# Changing an antibody against a Corynebacterium DUF2283 protein

The antibody Fv covered a stretch of strands and loops on a DUF2283 domain-containing protein from Corynebacterium. That surface mixed tyrosines and aliphatic side chains with charged groups and exposed backbone.

Target sequence: MNYRDERKSLRFTFDPEADASYLYLTNEGTAASQTVIDTDHGMVILDHDKHGRILGIEILGATAMLPEEWGLTQQ

Starting antibody: VH: EVQLVESGGGLVQPGGSLRLSCAASGFTFSEDEMSWVRQAPGKGPEWVANISSDGSTIHYVDSVKGRFTISRDNAKNSLYLQMNSLRAEDTAVYYCARLLGRRTARYYWGQGTLVTVSS VL: DIQMTQSPSSLSASVGDRVTVTCRASEFINVLLNWYQQKPGKAPKVLIYATSRRRSGVPSRFSGSGSGTDFTLTISSLQPEDFATYYCQQFNSLPLTFGQGTKLEIK

All structures and outcomes here were predicted by a model, and none was measured. H: and L: mark the heavy and light chains, each numbered sequentially rather than by an antibody scheme; unprefixed residues belong to the target. Each trial was compared with the reference, the best design up to that point.

## Trial 1: H:threonine 104 to serine

H:Thr104, in CDR-H3, had no lasting contact with the target. Introducing serine was predicted to leave binding intact, and the reference stayed. The serine only grazed Glu58, suggesting that the lost methyl group had done little.

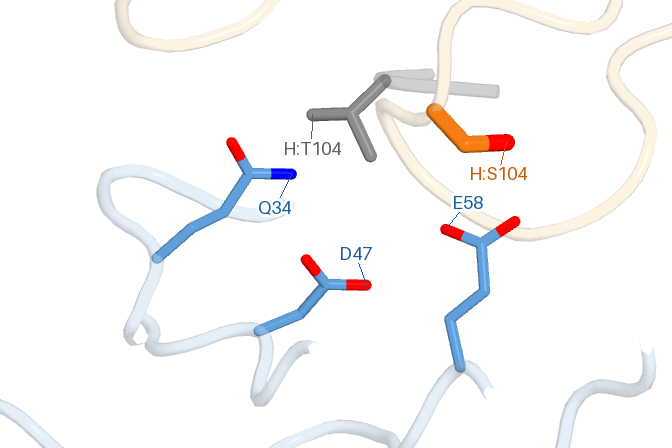
H:threonine 104 (gray) to serine (orange), with the target's Gln34, Asp47 and Glu58 in blue. In every panel, a dashed line is a polar contact in that particular model; the discussion ignores those that don't recur across predictions.

## Trial 2: H:arginine 102 to methionine

H:Arg102 lay against Tyr22, Tyr24 and Leu55, hydrogen bonding to Tyr22 and the Thr26 backbone. With methionine, predicted affinity was maintained, and the reference stood. Methionine touched the same residues plus Asn27, so its packing may have offset the missing hydrogen bonds.

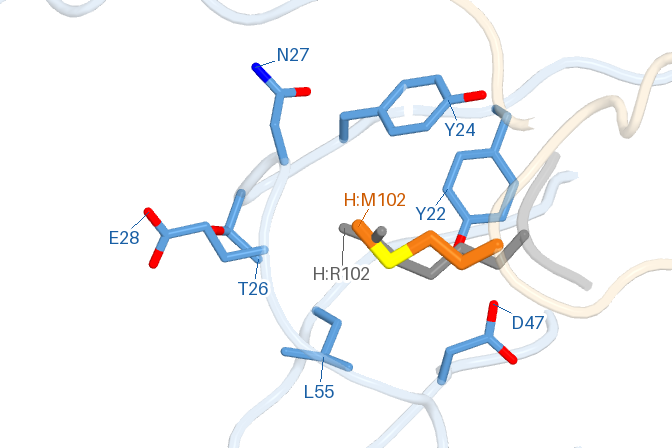
H:arginine 102 to methionine, with Tyr22, Tyr24, Thr26 and Leu55.

## Trial 3: L:asparagine 30 to aspartate

L:Asn30, in CDR-L1, rested on Val36. The binder with aspartate matched the reference in predicted binding and was not kept. The contact survived, probably because the two side chains share a shape.

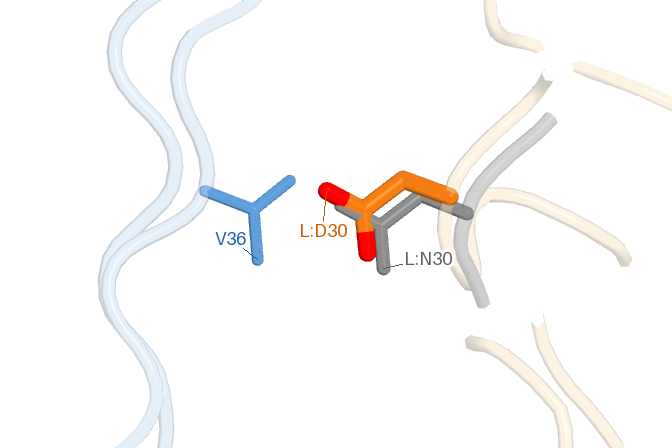
L:asparagine 30 to aspartate, with Val36.

## Trial 4: L:arginine 53 to phenylalanine

L:Arg53, in CDR-L2, leaned on Leu60. Introducing phenylalanine raised predicted binding, making this the new reference. The ring reached Gly42 and Met43 as well as Leu60, a nonpolar patch that likely suited it better than a charged side chain.

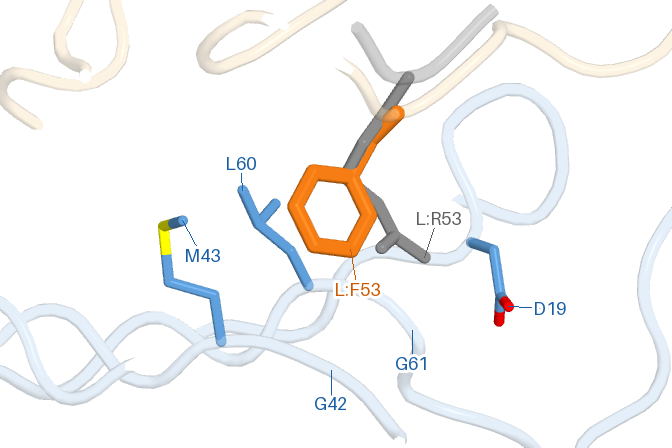
L:arginine 53 to phenylalanine, with Gly42, Met43 and Leu60.

## Trial 5: H:threonine 104 to serine, L:phenylalanine 53 to leucine

In this reference, H:Thr104 hydrogen bonded to Glu58, while L:Phe53 covered its patch. With serine and leucine in their places, predicted affinity worsened, and both were dropped.

Serine kept the Glu58 bond, but leucine reached only Leu60. Since the same serine had been harmless earlier, reduced coverage of the patch was the likelier cause.

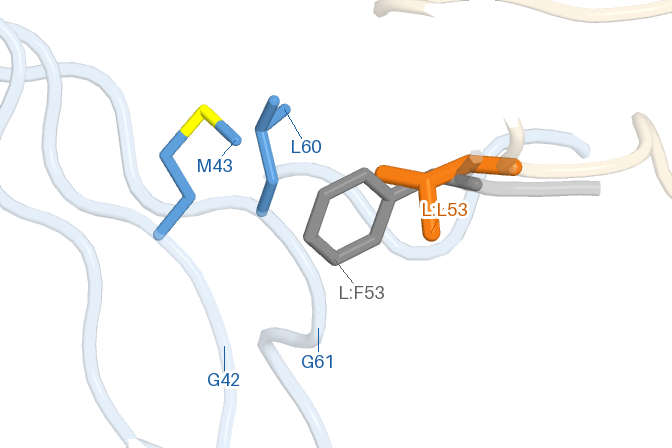
L:phenylalanine 53 to leucine, with Gly42, Met43 and Leu60.

## Trial 6: L:phenylalanine 53 to isoleucine, L:phenylalanine 91 to threonine

L:Phe53 covered Gly42, Met43 and Leu60, whereas L:Phe91, in CDR-L3, only brushed Gln34 and Ile45. The binder with both rings replaced was predicted to fall far short of the reference.

Isoleucine missed Gly42, and threonine found no stable contact. The antibody shifted, gaining CDR-H3 backbone bonds to Glu58 but losing its salt bridges to Arg11. Either ring may have helped hold the original orientation.

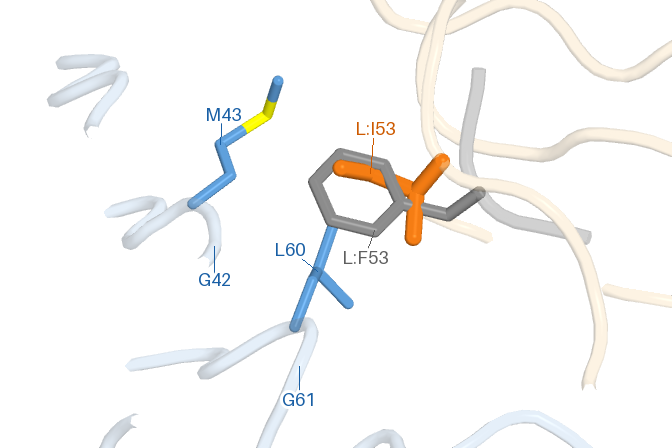
L:phenylalanine 53 to isoleucine, with Gly42, Met43 and Leu60.

## Trial 7: H:glutamate 31 to glutamine, H:arginine 103 to leucine

H:Glu31, in CDR-H1, held Arg11 through a salt bridge, packing and a backbone hydrogen bond. H:Arg103 touched Ala31 and Gln34 and bonded to the Ala31 backbone. Introducing glutamine and leucine raised predicted binding, and both entered the reference.

Glutamine gave up only the salt bridge. Leucine retained the packing, and its own backbone bonded to Gln34 and Asp47. A better seated loop could explain the gain, though neither change was tested alone.

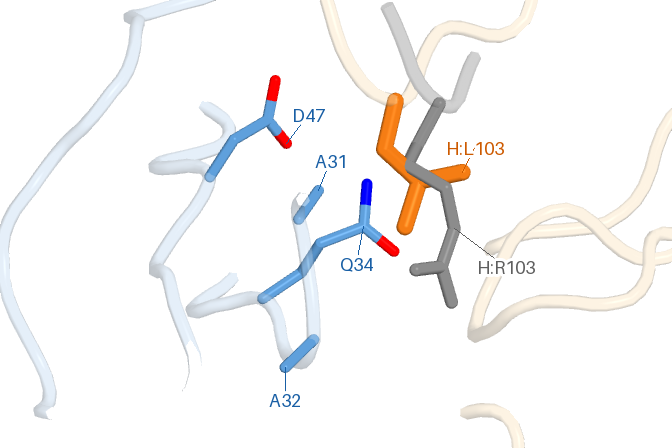
H:arginine 103 to leucine, with Ala31, Gln34 and Asp47.

## Trial 8: H:arginine 102 to histidine, H:leucine 103 to phenylalanine

H:Arg102 lay against Tyr22, Tyr24, Asn27 and Leu55 and bonded to the backbones of Thr26, Glu28 and Gly29. H:Leu103 contacted Ala31, Gln34 and Asp47. With histidine and phenylalanine, computed affinity held level, leaving the reference unchanged.

The packing persisted, but the bonds to Glu28 and Asp47 disappeared. New heavy-chain contacts with Gly29 and Thr30 perhaps compensated.

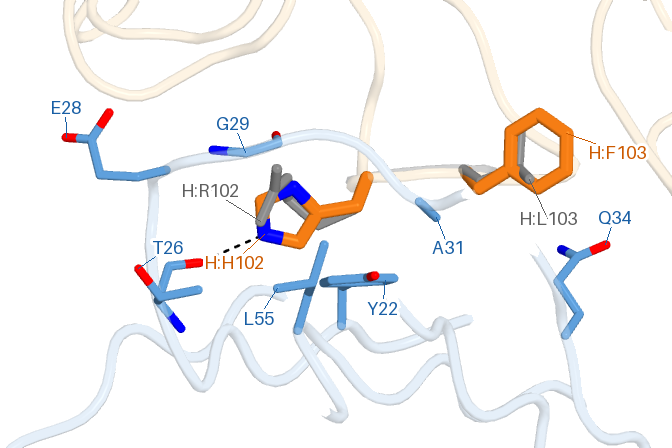
H:arginine 102 to histidine and H:leucine 103 to phenylalanine, with Tyr22, Ala31, Gln34 and Leu55.

## Trial 9: H:arginine 102 to tyrosine, H:leucine 103 to arginine

Again, H:Arg102 started against the target's tyrosines, and the H:Leu103 backbone against Gln34 and Asp47. The binder with tyrosine and arginine was predicted to underperform the reference.

Tyrosine preserved much of the packing, while H:Arg103 returned to the Ala31 backbone. Losing the Gln34 and Asp47 bonds plausibly hurt, although the tyrosine could have contributed.

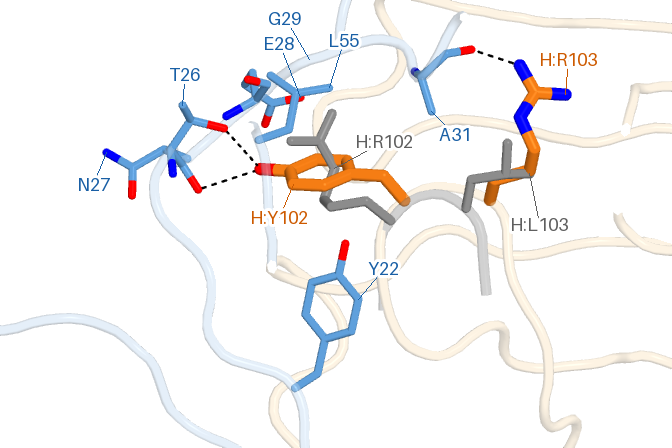
H:arginine 102 to tyrosine and H:leucine 103 to arginine, with Tyr22, Glu28, Ala31 and Leu55.

## Trial 10: H:leucine 103 to serine, H:threonine 104 to lysine

The H:Leu103 side chain rested on Ala31 and Gln34, and H:Thr104 bonded to Glu58. Introducing serine and lysine strengthened predicted binding, and the pair was carried forward.

Serine kept the backbone bonds to Gln34 and Asp47 and added side-chain bonds to Asp47 and Glu58. Lysine merely skimmed Thr30 and Ala31. A small hydroxyl seemed to suit these carboxylates, though lysine's positive charge may also have helped near an acidic surface.

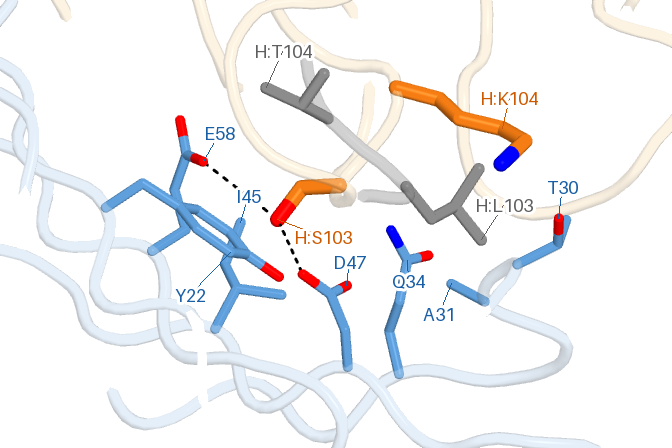
H:leucine 103 to serine and H:threonine 104 to lysine, with Thr30, Gln34, Asp47 and Glu58.

## Trial 11: H:glycine 101 to tryptophan

H:Gly101 bonded to Tyr24 through its backbone. With tryptophan, predicted affinity worsened sharply, and the change was discarded.

Tryptophan kept that bond, added one to Thr13 and pressed against Ala20, Ser21, Tyr22, Tyr24 and Glu58. Those extra contacts did not explain the loss. Its bulk may have strained the loop, since neighboring H:Arg102 exchanged several bonding partners.

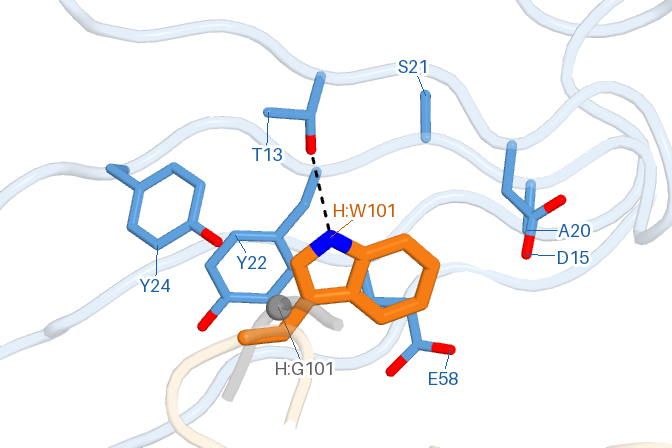
H:glycine 101 to tryptophan, with Thr13, Tyr22, Tyr24 and Glu58.

## Trial 12: H:aspartate 32 to glutamate, L:phenylalanine 91 to threonine

H:Asp32 formed a salt bridge with Arg11, and L:Phe91 lightly touched Gln34 and Ile45. The binder with glutamate and threonine trailed far behind the reference in modelled binding.

Glutamate lost the bridge despite having the same charge, perhaps because it was too long. Threonine only grazed Gln34, and removing the ring may have weakened support within the antibody.

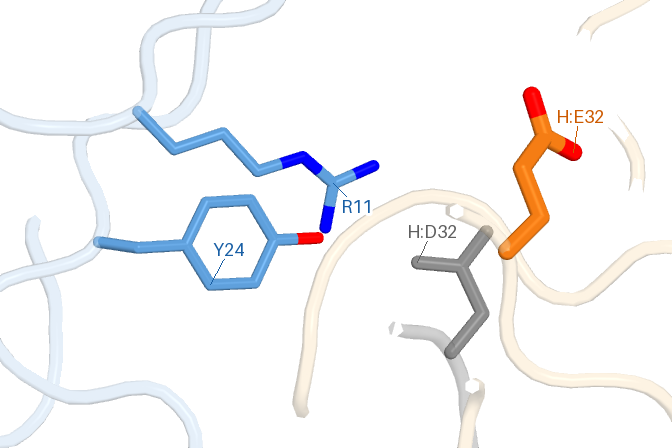
H:aspartate 32 to glutamate, with Arg11 and Tyr24.

## Trial 13: H:serine 103 to arginine

H:Ser103 hydrogen bonded to Gln34, Asp47 and Glu58. Reintroducing arginine greatly lowered predicted binding, so serine stayed.

Arginine traded that network for contact with Ala31. This lone change showed a clear preference for serine, probably because arginine was too large to fit beside the acids despite its complementary charge.

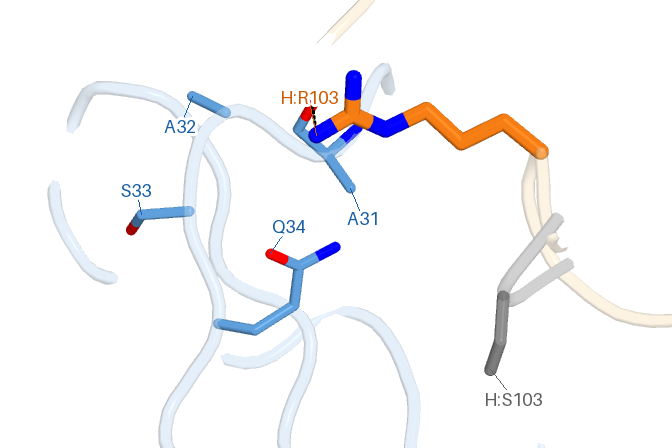
H:serine 103 to arginine, with Ala31 and Gln34, the old binder overlaid on the new pose.

## Trial 14: H:glutamate 33 to threonine, L:phenylalanine 53 to isoleucine

H:Glu33, in CDR-H1, bonded to Thr30, and L:Phe53 still covered its nonpolar patch. With threonine and isoleucine, expected affinity fell steeply, and neither was kept.

The shorter threonine lost hold of Thr30, and isoleucine again missed Gly42. Either loss could have mattered.

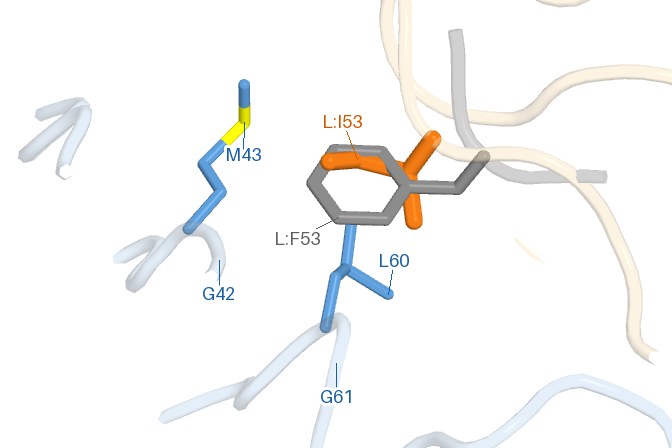
L:phenylalanine 53 to isoleucine, with Gly42, Met43 and Leu60.

## Trial 15: H:glutamate 33 to leucine, H:leucine 100 to histidine

H:Glu33 held Thr30, while H:Leu100, in CDR-H3, made glancing contact with Asp15, Tyr24 and Glu58. The binder with leucine and histidine was predicted to underperform the reference by a wide margin.

H:Leu33 had no polar group for Thr30, and H:His100 just reached Thr13. H:Ser103 also lost bonds to Gln34 and Asp47, suggesting that the disturbance spread along the loop.

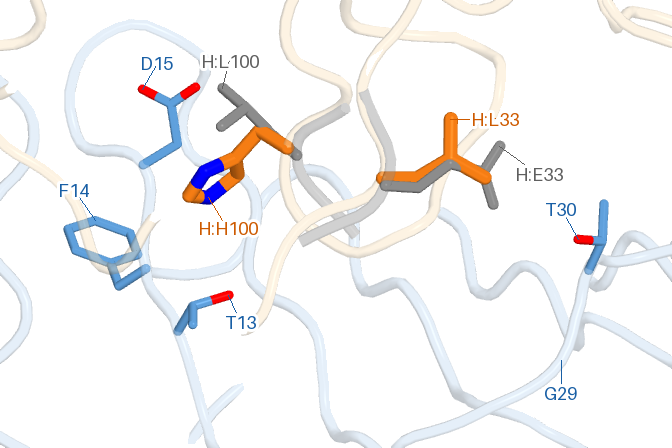
H:glutamate 33 to leucine and H:leucine 100 to histidine, with Thr13, Asp15 and Thr30.

## The final design and what the target wanted

The best design came from trial 10, with predicted binding far above that of the start. It carried H:glutamate 31 to glutamine, H:arginine 103 to serine, H:threonine 104 to lysine and L:arginine 53 to phenylalanine, and its interface was modelled with confidence.

Final antibody: VH: EVQLVESGGGLVQPGGSLRLSCAASGFTFSQDEMSWVRQAPGKGPEWVANISSDGSTIHYVDSVKGRFTISRDNAKNSLYLQMNSLRAEDTAVYYCARLLGRSKARYYWGQGTLVTVSS VL: DIQMTQSPSSLSASVGDRVTVTCRASEFINVLLNWYQQKPGKAPKVLIYATSFRRSGVPSRFSGSGSGTDFTLTISSLQPEDFATYYCQQFNSLPLTFGQGTKLEIK

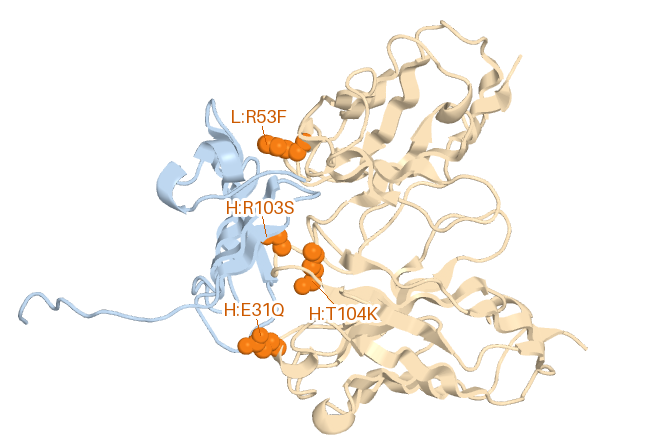
The final complex, with the target pale blue, the binder pale orange and the changed side chains as orange spheres.

The predictions favored an aromatic ring, L:Phe53, over Gly42, Met43 and Leu60, and a small hydrogen bond donor, H:Ser103, beside Asp47 and Glu58. The site of H:Arg102 was more permissive, accepting methionine or, in a paired change, histidine against Tyr22 and Tyr24. Around these, the acids H:Asp32 and H:Glu33 held Arg11 and Thr30, while H:Arg106, never varied, paired with Asp15 and Glu58.

The predictions disfavored tryptophan in place of H:Gly101 and arginine in place of H:Ser103. On the weaker evidence of paired changes, they also argued against aliphatic substitutes for L:Phe53 and against disturbing H:Asp32, H:Glu33, H:Leu100 or L:Phe91.